Side chains at the interface of a Campylobacter Dps minibinder

The target is the DNA starvation/stationary phase protection protein (Dps) from Campylobacter: MDAVVKQLNKIQAEAHAFYVAFHDYHWNVKGMQFYSIHEYTEHAYDDMGDLFDDMAERALTIGGKPLISIDEIVKAGKDAPVEAKGDYTADAVLVNMQKAYEHLKAEFIKLEEVAEKACDQTTVAMAQEGYAKLEKSLWMLRQVLSK

The starting design is a 76-residue minibinder: SELAKELSKITLDAMLAENPVEDEYKEQIEQAKRSGDTKLAAKLYAEMKGILGQMEADLMPIVKDYRARIAAEAAQ

Structure prediction before any mutation:
Amino acid sequence: MDAVVKQLNKIQAEAHAFYVAFHDYHWNVKGMQFYSIHEYTEHAYDDMGDLFDDMAERALTIGGKPLISIDEIVKAGKDAPVEAKGDYTADAVLVNMQKAYEHLKAEFIKLEEVAEKACDQTTVAMAQEGYAKLEKSLWMLRQVLSK
Amino acid sequence: SELAKELSKITLDAMLAENPVEDEYKEQIEQAKRSGDTKLAAKLYAEMKGILGQMEADLMPIVKDYRARIAAEAAQ
């Protein structure tokens, strides 16, 4: 079993779970900061769509298979920390984004680890790019939430 | 704290300011990839990272100043 393909599939599936959850946050945030959070989560769910595609294409490139069944995707993405509350303050959305990005950062670190063991340096580089971007996003979220 | 609210707004505005930079570059990078120009795609990616990196570097001293002032407020 290819551990790199398995981790790519997991991140693919979690990107789908976050894509859906970030749309809920996008639609259902309320309050004074609505427009800012509405715009932020829109960009964020677009990023998750890109990530879904990137992980699937990398799996194909290294001779594996992406997840293509809705049931398989839901099952593989079950660890993603998502909420389906349908009503959020801006702070609640931002806390949920922080949880999502901490989880996703840990998933990229796992991807780096399995890719390193497989001598797949391209996937190592992709994982390092992924969690470096998330480290910056998390730093900024910490400042936004410092009330 | 009013300082904490100001920092929150400044940082949220900075997060939003990165969005159009990323969106514009992602579109161009995808066009370069579709046309098989992998050198251009890599150059555009590096340029985007440089712009975002500079925006974050410009933000960092502002954040440090606010955090020091917030800490001073809490110590009183």

The site is mostly helical and joins two stretches of the target, S36 to D50 and E129 to K147. It offers nonpolar surface at Y40, W139, M140 and V144, alongside polar and charged groups such as H43, D47, D50, E129, K133 and K136. The binder's first helix spans both stretches, while its second lies along the later one.

All structures and effects here are computed, and none has been confirmed by experiment. Each round mutates the running best and is compared with it, and mutations carry forward only where stated.

1. Problem: What does L12A, in the binder's first helix, do?

Solution: It is expected to hurt badly. L12 rests against target S36 and V144, whereas the alanine variant cannot be placed reliably on the target. A lone methyl group is probably too short to fill this space.

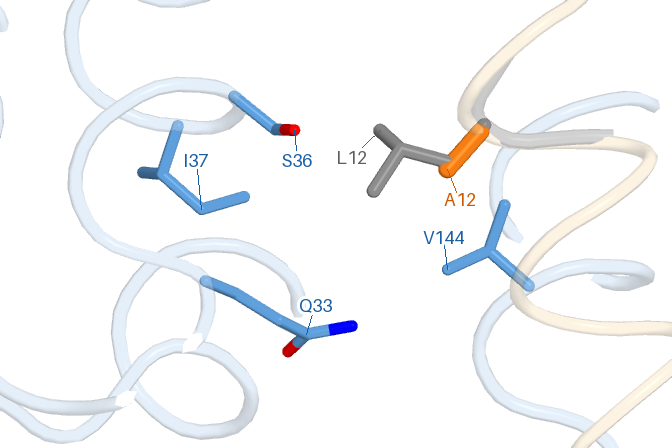
L12A with target Q33, S36, I37 and V144; in close-ups the old side chain is gray, the new one orange and the target's residues blue. The close-ups each come from a single predicted structure, whose polar contacts are dashed; the text follows the consensus of the predictions, so the two can differ.

2. Problem: How does E56Q, in the second helix, fare?

Solution: The predicted effect is neutral. Glutamine still lies against target K136 but gives up the glutamate's salt bridge to it. Binder E18 pairs with that lysine instead, which may offset the loss.

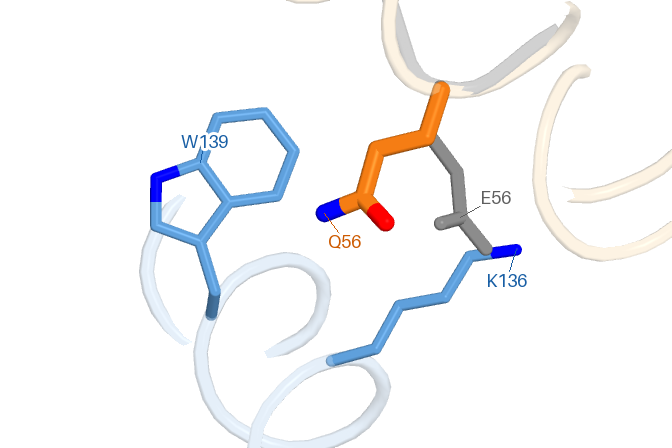
E56Q with target K136 and W139.

3. Problem: What happens when L12M and M15L are combined in the first helix?

Solution: Little change is expected. M12 keeps the contacts with target S36 and V144 and adds L94, while L15 keeps target Y40 and M140 but loses V144. Binder T11 also trades contact with target M140 for a hydrogen bond to the V144 backbone. Gains and losses may cancel, though neither mutation is tested alone.

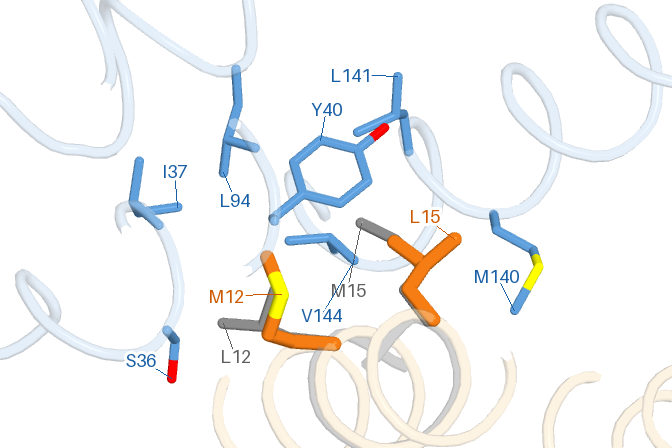
L12M and M15L with target residues including S36, Y40, L94, M140 and V144.

4. Problem: What follows from L7S with N19K, both in the first helix?

Solution: The predicted effect is strongly negative. Beforehand, L7 only grazes target Q143 and N19 sits against target H43; afterwards, no dependable binding arrangement emerges. A long, positive lysine may suit the histidine's surroundings poorly, and serine may weaken the helix, but the two effects cannot be separated.

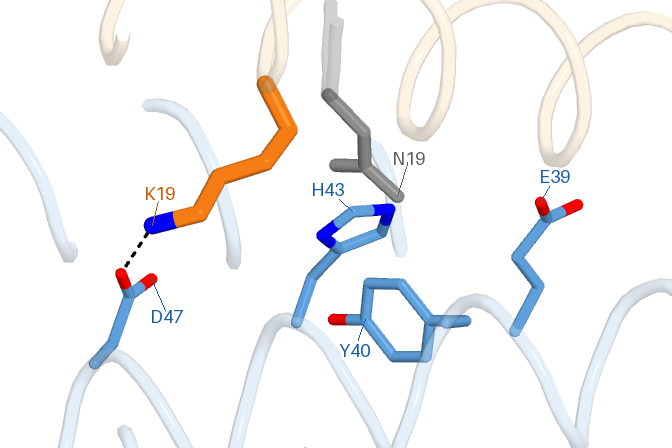
N19K with target E39, Y40, H43 and D47.

5. Problem: What is the effect of T11V in the first helix?

Solution: It is expected to help, and V11 joins the running best. Both side chains touch target M140, Q143 and V144. Valine has a methyl where threonine has a hydroxyl, which plausibly suits this largely nonpolar patch. The gain comes even though binder L12 and M15 lose contact with V144.

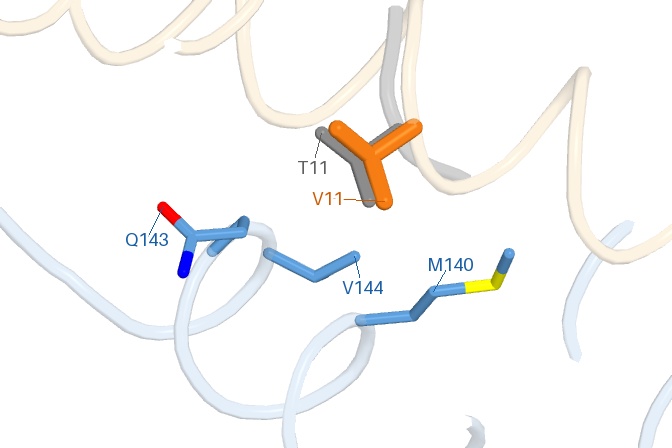
T11V with target M140, Q143 and V144.

6. Problem: How does K26R, further along the first helix, compare?

Solution: The swap is expected to hurt. K26 forms salt bridges with target D47 and D50. Arginine makes neither, yet stays near the positive target K133, and the bridge from binder K49 to target E129 also disappears. Side-chain shape appears to matter here as well as charge.

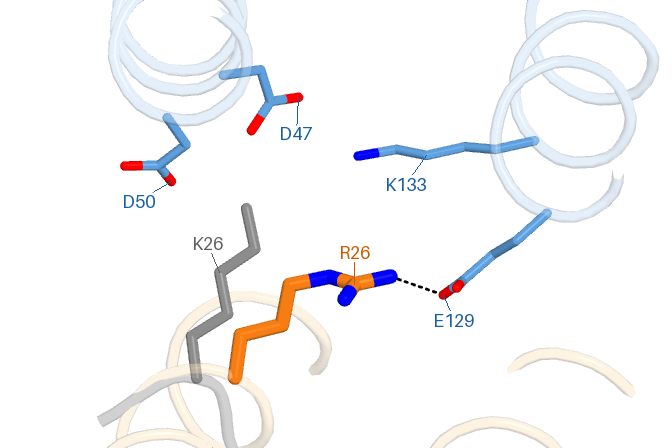
K26R with target D47, D50, E129 and K133.

7. Problem: What does S8V, early in the first helix, do?

Solution: Its predicted effect is negative and large. S8 nestles against target V144 and hydrogen-bonds to its backbone, while the valine variant yields no trustworthy complex. Valine lacks a hydroxyl for such a bond, and its branching may crowd the spot.

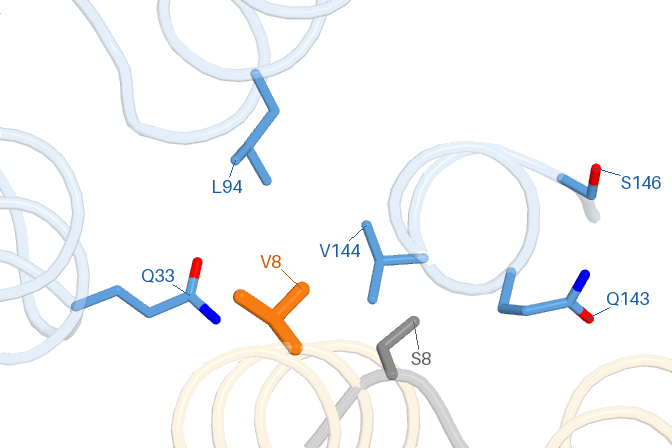
S8V with target Q33, L94, Q143, V144 and S146.

8. Problem: What comes of M60R in the second helix?

Solution: The predicted effect is positive, so R60 is carried forward. Like methionine, arginine lies against target W139, and a salt bridge appears between binder E18 and target K136. The gain could come from that bridge or from attraction between the positive side chain and the aromatic ring.

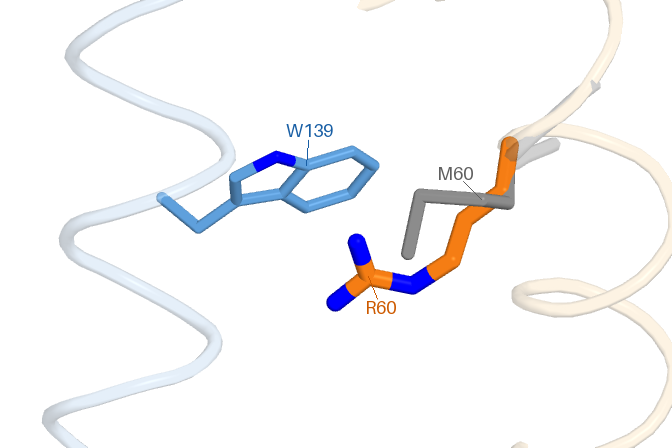
M60R with target W139.

9. Problem: How do L12G and R60Y, one in each helix, fare together?

Solution: They are expected to hurt a great deal. Glycine gives up leucine's contact with target S36 and only brushes V144. Tyrosine stays on target W139, and binder E56 reaches target M140, but the bridge from binder E18 to target K136 is lost. Missing bulk at position 12 would echo round 1, although removing R60 may contribute too.

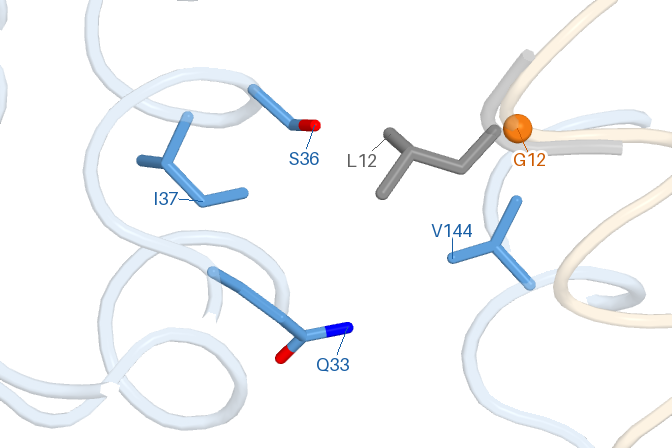
L12G with target Q33, S36, I37 and V144.

10. Problem: What is the effect of L52M in the second helix?

Solution: The prediction is essentially unchanged. Both residues merely skim target K136, so this exchange of similar nonpolar side chains probably has little to act on. A hydrogen bond appears between binder N19 and target H43 without evident benefit.

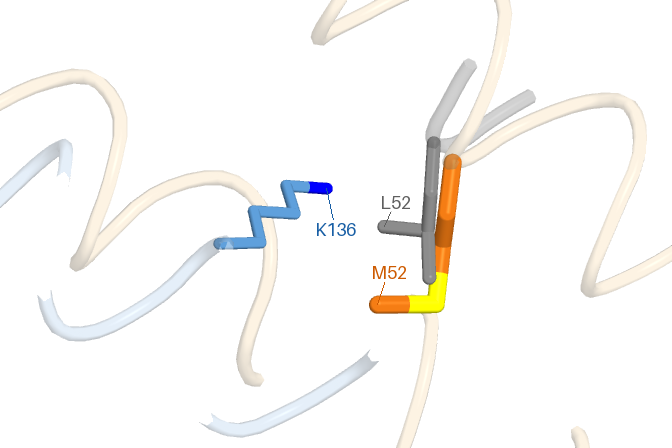
L52M with target K136.

11. Problem: What happens with L12I in the first helix and V63L in the second?

Solution: A strongly negative effect is predicted. Position 12 shifts from target S36 to V144, while position 63 stays on target W139 and Q143. Despite some new contacts elsewhere, binder A4 and S8 no longer pack against target K147 and V144, respectively, and binder E22 loses its hydrogen bond to target H43. Isoleucine branches close to the backbone and may displace the first helix, but the larger L63 could also be responsible.

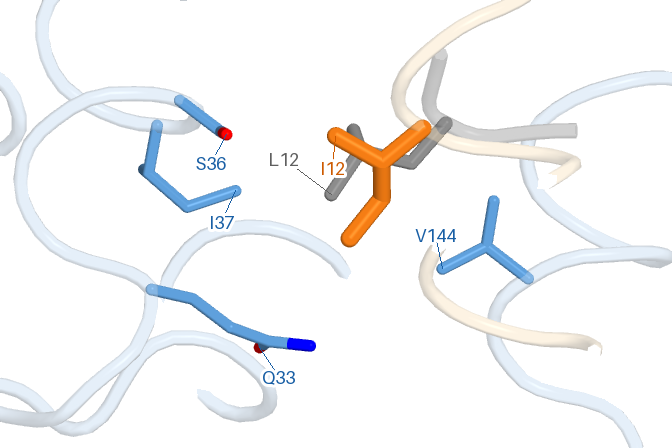
L12I with target Q33, S36, I37 and V144.

12. Problem: What do A14I and N19P do in the first helix?

Solution: This pair is expected to hurt. Position 14 remains at the fringe of target M140, and proline still meets target H43. However, binder E22 loses both its hydrogen bond and its packing with H43, even as binder R67 gains a hydrogen bond to target Q143. Proline lacks a backbone amide hydrogen and may distort the helix leading to E22, though its role is not isolated.

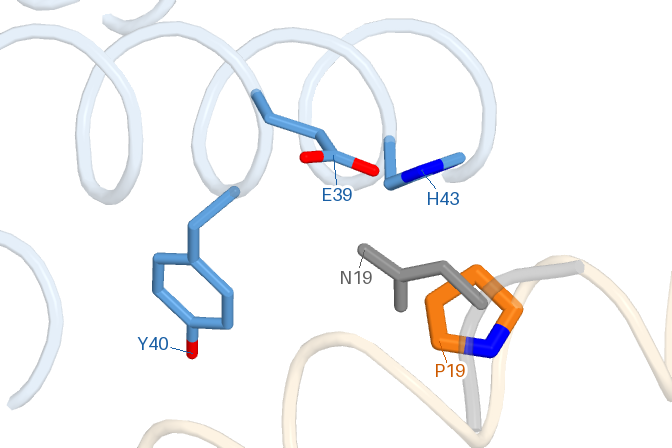
N19P with target E39, Y40 and H43.

13. Problem: How does E22P, in the first helix, compare?

Solution: It is expected to hurt severely. E22 lies against target H43, hydrogen-bonds to it and forms a salt bridge with target K133, although it sits near the negative target D47. With proline, no convincing placement is found. Losing those polar interactions and straining the helix are both plausible causes.

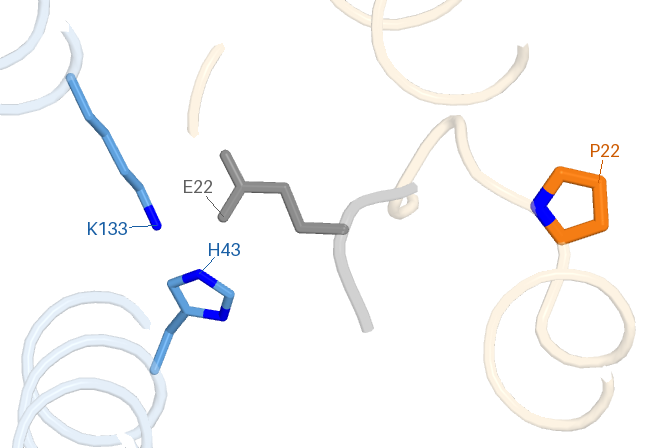
E22P, laid onto the earlier design's pose, with target H43 and K133.

14. Problem: What follows from L12M with E30K, both in the first helix?

Solution: Together they are expected to help, and both enter the running best. Where leucine touches only target S36, methionine also reaches L94 and V144. E30 has no consistent partner, while K30 lightly touches target D50. Fuller packing and a better charge match may both contribute; L12M brings no net gain alongside M15L in round 3, so it cannot simply take the credit.

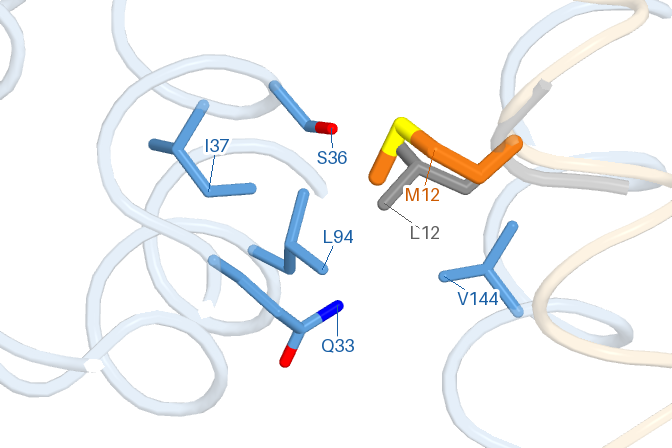
L12M with target Q33, S36, I37, L94 and V144.

15. Problem: What comes of P20R in the first helix with K64A in the second?

Solution: The predicted effect is positive, and both mutations are kept. P20 makes no lasting contact, whereas R20 forms a salt bridge with target E39. Position 64 has no steady partner before or after, and binder M12 exchanges target L94 for Y40. The new bridge and the removal of a helical proline are plausible reasons, but alanine may also support its own helix.

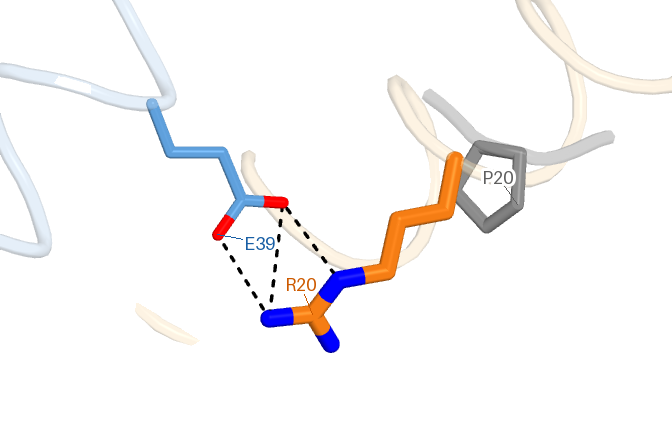
P20R with target E39.

16. Problem: What does A14T, in the first helix, do?

Solution: It is expected to make little difference. Threonine settles against target M140, which alanine hardly reaches. The contacts do not explain why this brings no gain.

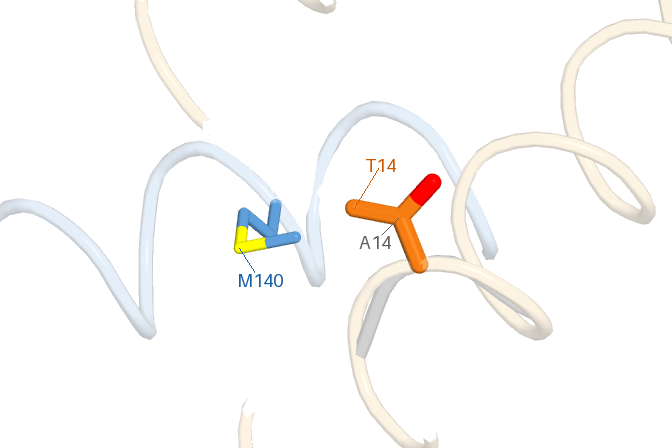
A14T with target M140.

The best design overall comes from round 15, carries T11V, L12M, P20R, E30K, M60R and K64A, and ranks far above the start, with a confidently predicted interface: SELAKELSKIVMDAMLAENRVEDEYKEQIKQAKRSGDTKLAAKLYAEMKGILGQMEADLRPIVADYRARIAAEAAQ

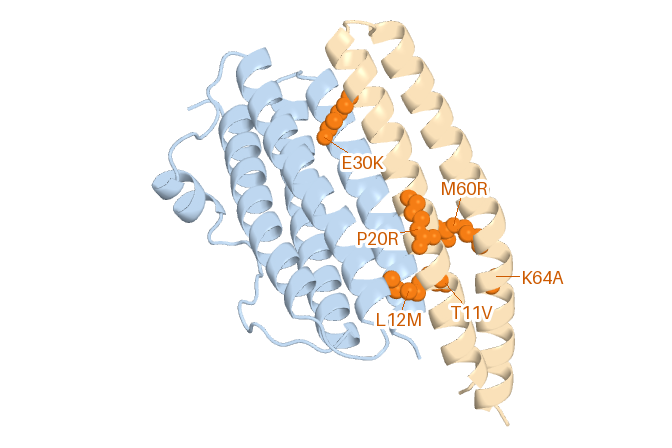
The final complex, with the target pale blue, the binder pale orange and the side chains that differ from the start as orange spheres.

Against this target, the predictions favor a nonpolar face on the binder's first helix. V11, M12, M15 and L16 together cover the patch around target S36, Y40, M140 and V144. Position 12 does best with methionine or leucine, and position 8 with a small serine that can bond to the target backbone. On the second helix, L59, R60 and V63 gather on target W139, with arginine preferred to methionine at position 60.

They also favor matched polar partners around that core. Binder N19, E22 and D23 hydrogen-bond to target H43. Positive binder residues meet target acids: R20 with E39, K26 with D47 and D50, and K49 with E129. Binder glutamates meet target lysines: E22 with K133, and E18 and E56 with K136, though glutamine is tolerated at position 56.

The predictions argue against valine at binder position 8, alanine at 12, proline at 22 and arginine at 26. Glycine or isoleucine at 12 and lysine or proline at 19 also look best avoided, although that evidence comes only from paired mutations.